# Replacing residues in a minibinder against KorB

The binder covered a surface of KorB, a subunit of bacterial 2-oxoglutarate oxidoreductase, formed by short helical stretches and the loops beside them. One side was largely hydrophobic and bordered by a glycine-rich loop, while the other carried several basic residues.

Target sequence: MAVDAQTRERYKSEVKPIWCPGCGDFGVLTATFMALGMLKLDPEQVVIVSGIGCSGRFPAFTTCYGFHSLHGRTMPVALGVKAANPDLTVVAVGGDGDTLAIGGNHFMHACRRNINLAYLLLDNNLYALTKGQASPTTLPMQATDSTPYGSYESDVEPCTLAIVLGATFVAREFSARAKKLAEVIAQAIEHPGFALVHILSPCVTFFDTYDFYKQKVADLPADYDPTDMQQAIRYASDPERKWVGVLYRTQRPTFEEHIREIRQKAMERAGHLTLRQMVEQRRV

Starting binder, 65 residues: DPFYRLAKQALSYEFDIEREILLPDGTVKLEAIDFGKDRFDVYVNPKKGTIRFENDDIDVEMDFN

All structures and effects on binding described here came from a structure prediction model, not from laboratory tests.

The hydrophobic side included the target's Trp19, Phe26, Phe33 and Met34, and the basic side its Arg177, Lys179 and Lys180. The binder met them with its first helix, several strands and their connecting loops. Each round altered the working design, meaning the best sequence so far, and was judged against it.

## Round 1: A10Q and I58V

Per the model, A10Q with I58V probably enhanced recognition of the target. The binder's helical Ala10 had rested against the target's Trp19 and Pro21. Gln10 touched Trp19 and Phe26, and its amide reached the target backbone at Gly22 and Cys23 to form hydrogen bonds. On the binder's last strand, Ile58 had contacted the target's Thr30, Phe33 and Met34, whereas the smaller Val58 kept only Met34.

The binder also shifted, bringing its Glu14 to the target's Tyr210 and its Phe15 to the target's Ala178. The new hydrogen bonds were a plausible source of the gain, but neither replacement was tried alone. Both entered the working design.

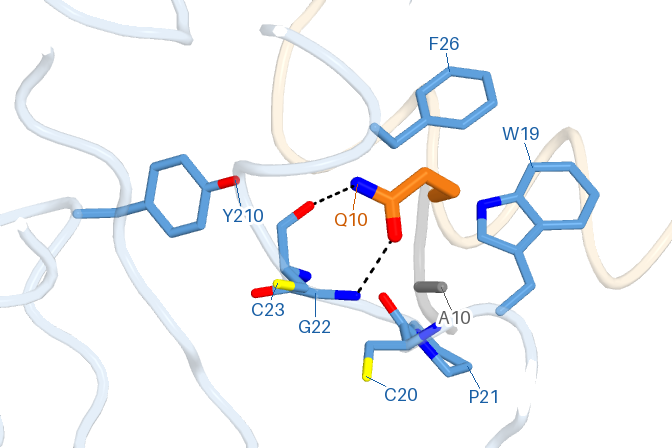
A10Q near the target's Trp19, Gly22, Cys23 and Phe26, with the old side chain gray, the new one orange and target residues blue. Dashes in these pictures mark polar contacts in a single prediction; a bond that most other predictions lack is treated as absent in the text.

## Round 2: I51V

Predicted affinity after I51V stood far below that of the working design. The binder's Ile51, on a strand, had leaned on the target's Phe26, and with valine the model could no longer place the binder reliably. Losing a methyl group may have loosened the hydrophobic packing around that ring. Ile51 stayed.

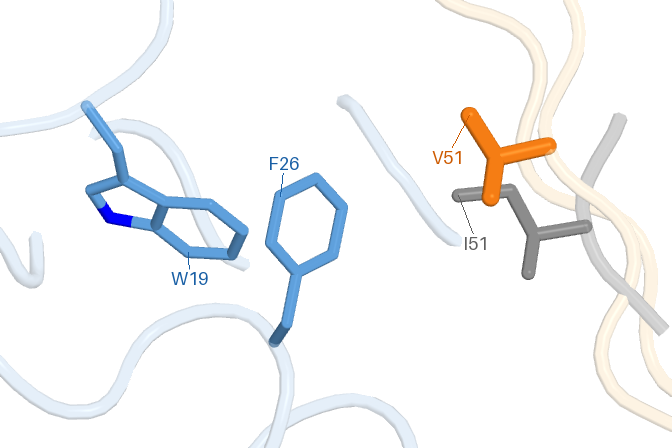
I51V beside the target's Trp19 and Phe26.

## Round 3: V60E and N65P

V60E and N65P, applied together, yielded a much looser binder in the prediction, with no dependable bound arrangement. The binder's strand residue Val60 had touched the target's Met34, while its terminal Asn65 had no consistent partner. Pressing a carboxylate against a hydrophobic surface is costly, which made Glu60 the likelier culprit, although the proline could not be cleared. Both were dropped.

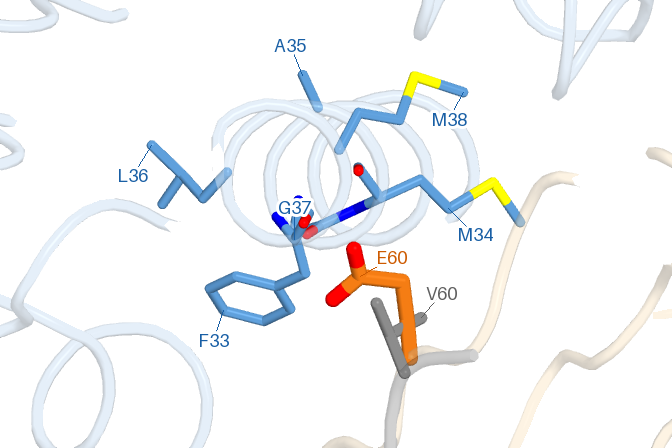
V60E, laid onto the earlier pose, near the target's Phe33, Met34 and Met38.

## Round 4: M62L

According to the model, M62L probably impaired recognition severely. The binder's Met62, on the last strand, had lain across the target's Leu29, Thr30 and Phe33, but the variant could not be positioned with confidence. Leucine is also hydrophobic, yet shorter and branched, so it may have been unable to follow the surface as flexible methionine did. Met62 was retained.

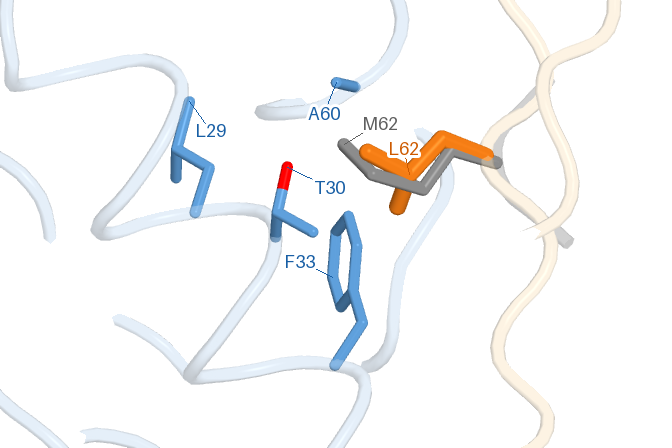
M62L, laid onto the earlier pose, by the target's Leu29, Thr30 and Phe33.

## Round 5: A7L

Computed affinity after A7L fell well short of the working design's. The binder's helical Ala7 had made no lasting target contact since round 1, yet leucine left the complex uncertain. The contacts did not explain this, though a bulkier side chain might have crowded the interface or the binder's own core. Alanine remained.

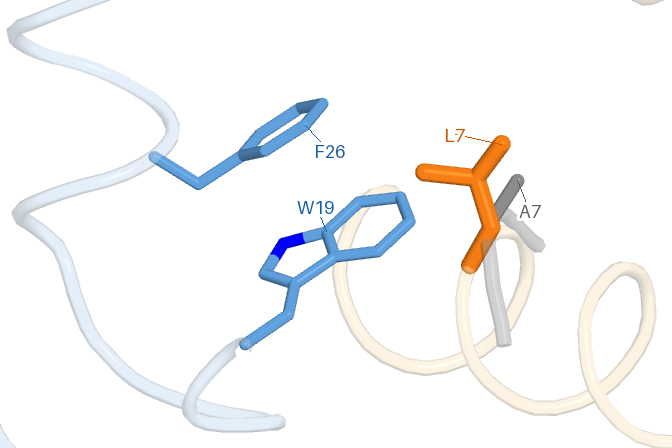
A7L, laid onto the earlier pose, with the target's Trp19 and Phe26.

## Round 6: Y13D

Y13D produced what was predicted to be a far weaker binder. From the binder's helix, Tyr13 had covered the target's Gly22, Val204 and Tyr210. With aspartate, no trustworthy complex emerged. A short, charged side chain presumably could not substitute for a broad ring on this mostly nonpolar patch, and the replacement was rejected.

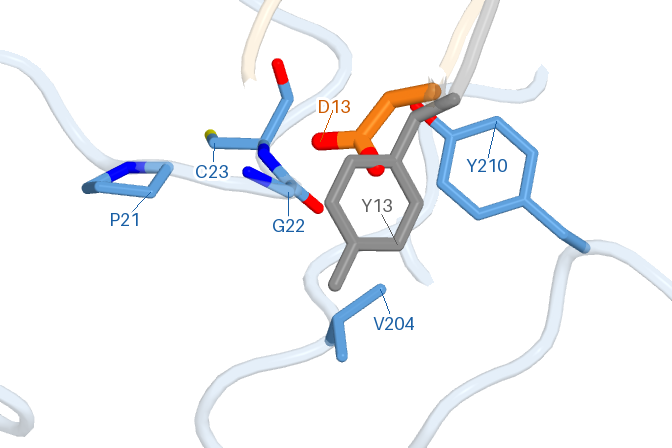
Y13D, laid onto the earlier pose, near the target's Gly22, Val204 and Tyr210.

## Round 7: F40I

The model indicated that F40I probably did great harm to recognition. The binder's strand residue Phe40 had bridged the two sides of the site, touching the target's Met34, Ala178 and Lys179. The isoleucine variant had no reliable placement, perhaps because a smaller, branched side chain could not span that gap. It was not kept.

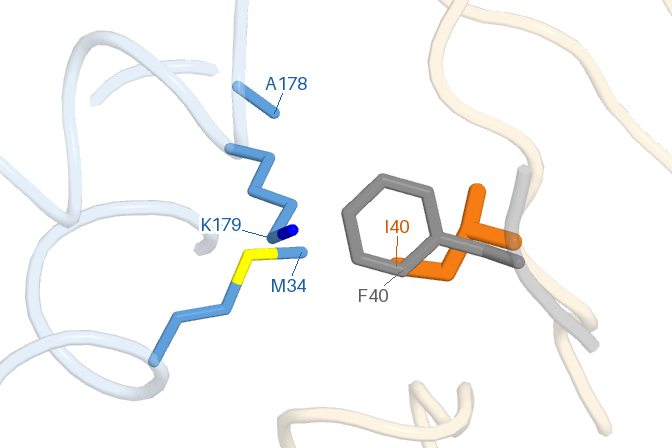
F40I with the target's Met34, Ala178 and Lys179.

## Round 8: F35Y and D57E

After F35Y and D57E, predicted affinity lay far below the working design's. The binder's loop residue Phe35 had nestled among the target's Phe174, Ala176, Arg177 and Lys214, with a backbone hydrogen bond to Ala176. In another loop, the binder's Asp57 had formed a salt bridge with the target's Lys179.

The variant moved, and neither Tyr35 nor Glu57 held a consistent contact. The added hydroxyl may not have fitted, or the longer acid may have disturbed its loop, but the pairing left the cause open. Neither was adopted.

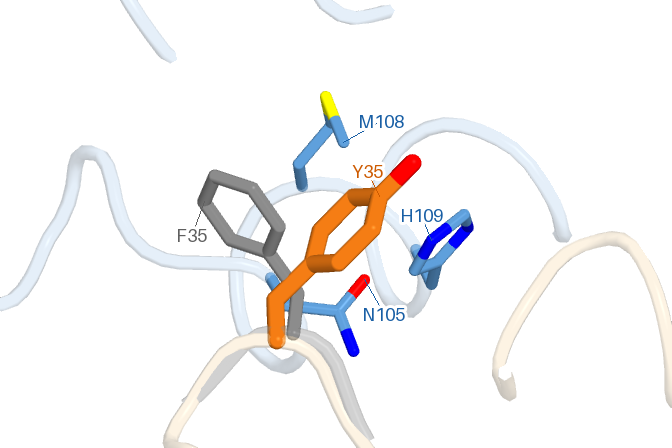
F35Y, with the old binder laid onto the new pose, and the target's Asn105, Met108 and His109.

## Round 9: D34E

D34E, applied to this binder, gave a much looser modelled partner for KorB, with no credible docking position. The binder's strand residue Asp34 had touched the target's Arg177 and hydrogen-bonded to the backbone of Ala178 and Lys179. Glutamate preserved the charge, but its extra methylene probably carried the carboxylate past those backbone groups. Asp34 stayed.

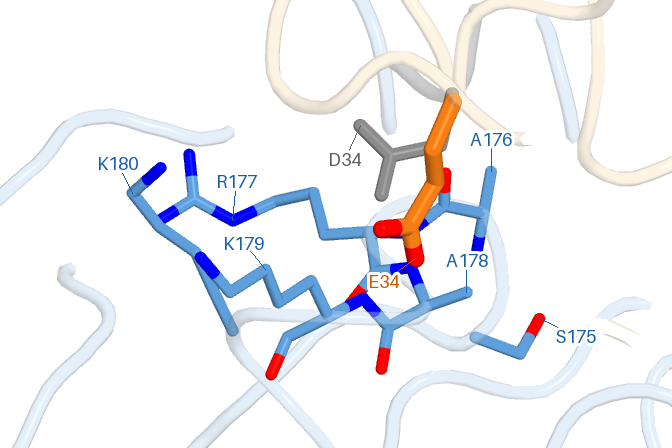
D34E, laid onto the earlier pose, beside the target's Arg177, Ala178 and Lys179.

## Round 10: F40L

Per the model, F40L probably weakened recognition sharply. In place of the packing of the binder's Phe40 against the target's Met34, Ala178 and Lys179, there was again no convincing complex. Since leucine and isoleucine branch at different atoms, their shared result pointed toward a need for size or a flat ring. Leucine was discarded.

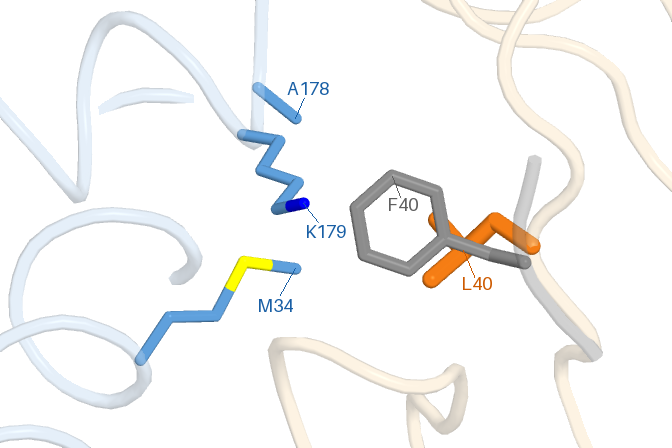
F40L, laid onto the earlier pose, with the target's Met34, Ala178 and Lys179.

## Round 11: L6V and D57G

Predicted affinity after L6V and D57G stood about level with that of the working design. The binder's helical Leu6 had only grazed the target's Pro21, so Val6 lost little by making no regular contact. Gly57 gave up the salt bridge to the target's Lys179 and merely brushed its Ala2.

Meanwhile the binder's Asn55 gained a hydrogen bond to that lysine, and its Val58 reached the target's Met38. These contacts may have compensated, suggesting that the salt bridge was replaceable. The working design was left unchanged.

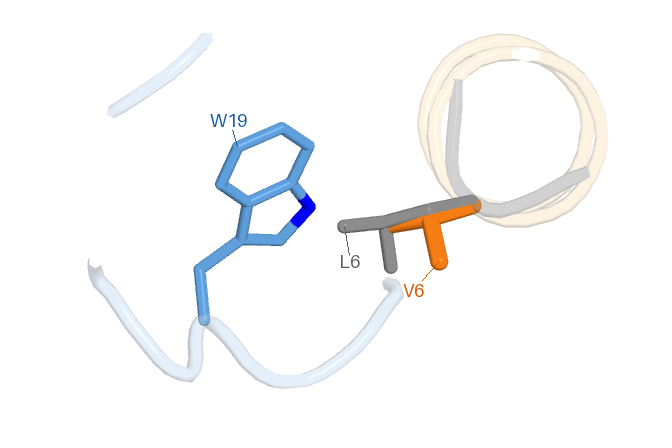
L6V, with the old binder laid onto the new pose, near the target's Trp19.

## Round 12: Q10E

Q10E yielded a far looser binder by prediction, and its position on the target became uncertain. The binder's Gln10 had touched the target's Trp19 and Phe26 while hydrogen-bonding to the backbone of Gly22 and Cys23. Glutamate has nearly the same shape but cannot donate a hydrogen bond from its side chain, and it would bring a charge next to aromatic rings. Either could account for the loss. Gln10 was kept.

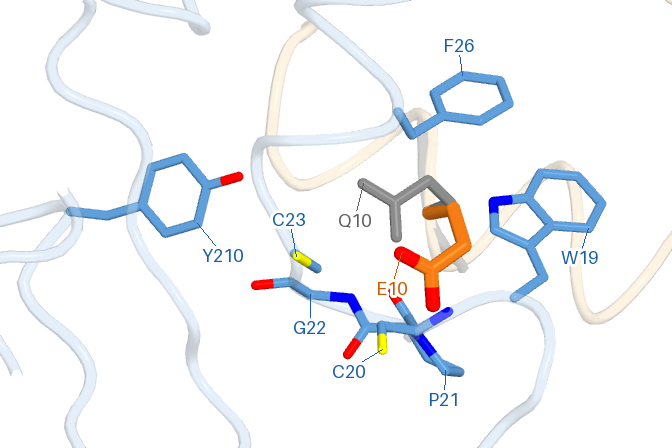
Q10E, laid onto the earlier pose, near the target's Trp19, Gly22, Cys23 and Phe26.

## Round 13: F40W

In the model, F40W probably improved recognition of the target. The binder's Trp40 touched the same target residues as Phe40 had: Met34, Ala178 and Lys179. Nearby, the binder's Asp34 gained packing against Ala178 and its Asn55 against Lys179, although its Asp57 came close to the target's similarly charged Glu183.

The larger ring plausibly filled the space more completely, consistent with the poor showing of both smaller aliphatic residues. Trp40 joined the working design.

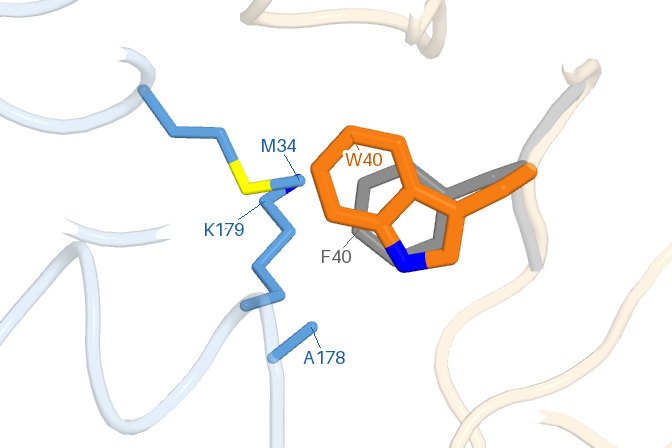
F40W with the target's Met34, Ala178 and Lys179.

## Round 14: N55E

Computed affinity after N55E stood below that of the working design. The binder's strand residue Asn55 had rested against the target's Lys179. Glu55 did so too and formed a salt bridge, but the binder's Asp57 lost its own bridge and packing with that lysine. The new ion pair thus displaced an existing one. Crowding acids together may have added a cost, though the contacts did not fully explain the decline. Asn55 remained.

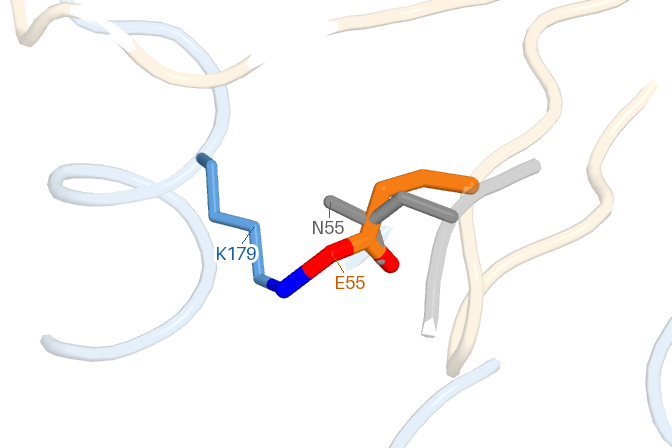
N55E beside the target's Lys179.

## Round 15: N55E and M62L

N55E combined with M62L gave a binder expected to be much looser. The binder's Glu55 again took the target's Lys179 from Asp57. Where the binder's Met62 had touched the target's Leu29, Thr30 and Phe33, Leu62 reached only Phe33. The loss exceeded that from N55E alone and agreed with round 4, supporting the idea that methionine's reach mattered. Neither replacement was retained.

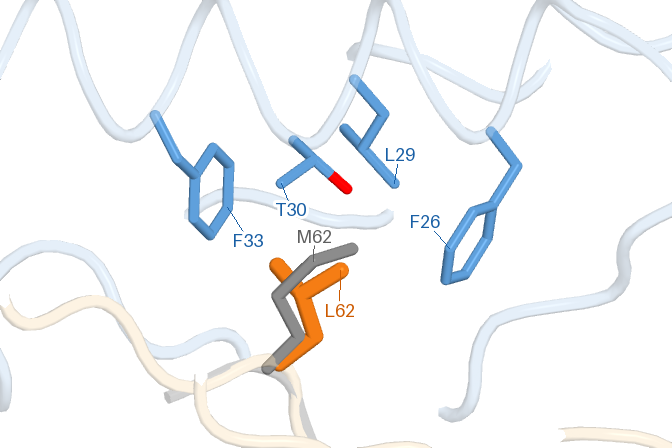
M62L, with the old binder laid onto the new pose, by the target's Phe26, Leu29, Thr30 and Phe33.

## Round 16: E14P and V28I

Per the model, E14P with V28I probably impaired recognition. The binder's helical Glu14 had touched the target's Gly27, Ala176 and Tyr210, hydrogen-bonding to Tyr210 and the Ala176 backbone. Pro14 only skimmed the target's Ser175 and Ala176, and the binder's Gln10 lost its hydrogen bonds to the target backbone as well.

The binder's strand position 28 had no stable target contact with either side chain. Proline, which lacks a carboxylate and can distort a helix, was therefore the more likely cause, though it was not tested alone. Both were set aside.

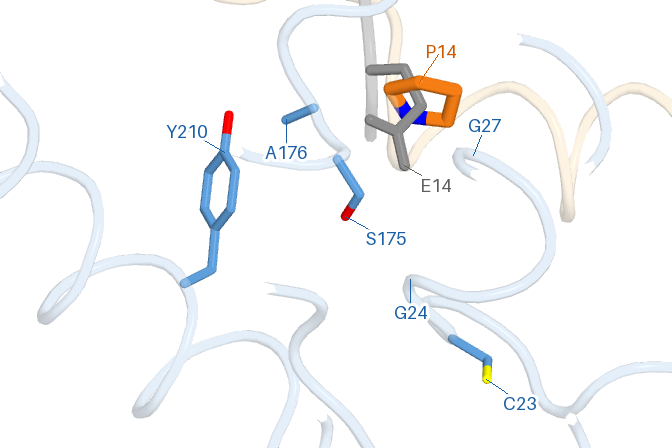
E14P near the target's Gly27, Ser175, Ala176 and Tyr210.

## Round 17: F15V

Predicted affinity after F15V dropped far beneath the working design's. The binder's Phe15, in the loop after the helix, had packed against the target's Ala178, and the valine variant found no secure placement. Valine may have been too short to reach, or the ring may also have supported the binder's fold. Phe15 stayed.

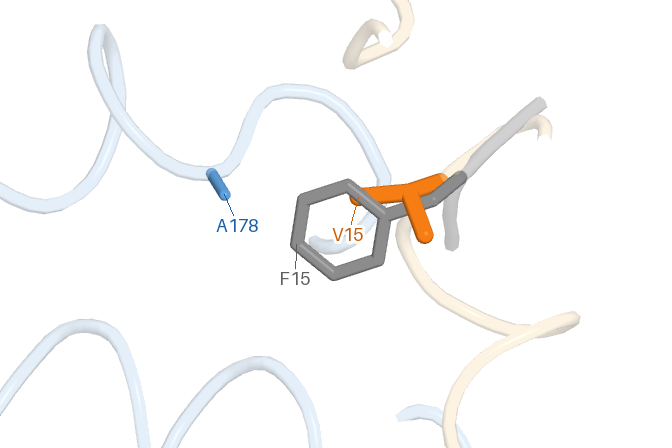
F15V, laid onto the earlier pose, beside the target's Ala178.

## The final design

The best design overall came from round 13 and carried A10Q, I58V and F40W. Its predicted binding was far better than that of the starting binder, and the model was confident in its interface.

Final sequence: DPFYRLAKQQLSYEFDIEREILLPDGTVKLEAIDFGKDRWDVYVNPKKGTIRFENDDVDVEMDFN

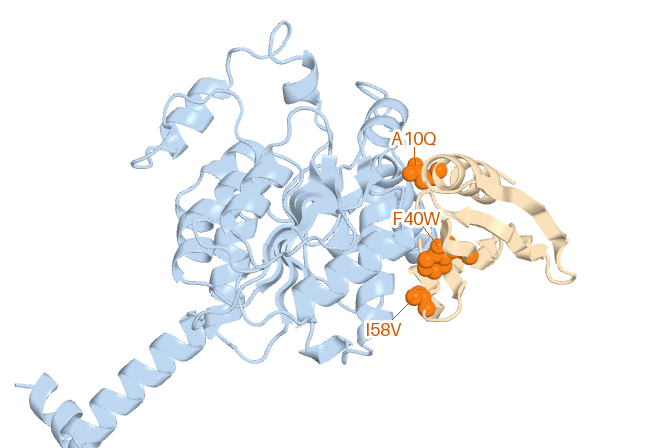
The whole final complex, with the target pale blue, the binder pale orange and side chains differing from the start as orange spheres.

## What this target wants from a binder

On the hydrophobic side, the predictions favored full coverage: the binder's Ile51 against the target's Phe26, and its flexible Met62 across Leu29, Thr30 and Phe33. They favored a large aromatic at binder position 40, tryptophan above phenylalanine, between the target's Met34 and Lys179. Rings were also preferred at binder positions 13 and 15. Evidence for the binder's Phe35 and hydrophobic Val60 came only from paired replacements.

Among polar residues, the predictions favored those fitted to the target's backbone: the binder's neutral Gln10 at Gly22 and Cys23, its short Asp34 at Ala178 and Lys179, and probably its Glu14 at Ala176. The salt bridge from the binder's Asp57 appeared less essential.

The predictions disfavored shrinking the central hydrophobic side chains, adding bulk at binder position 7, putting acids against nonpolar surface and offering the target's Lys179 a competing carboxylate. Even chemically conservative replacements often fared badly, suggesting that length and shape mattered here as much as chemical class.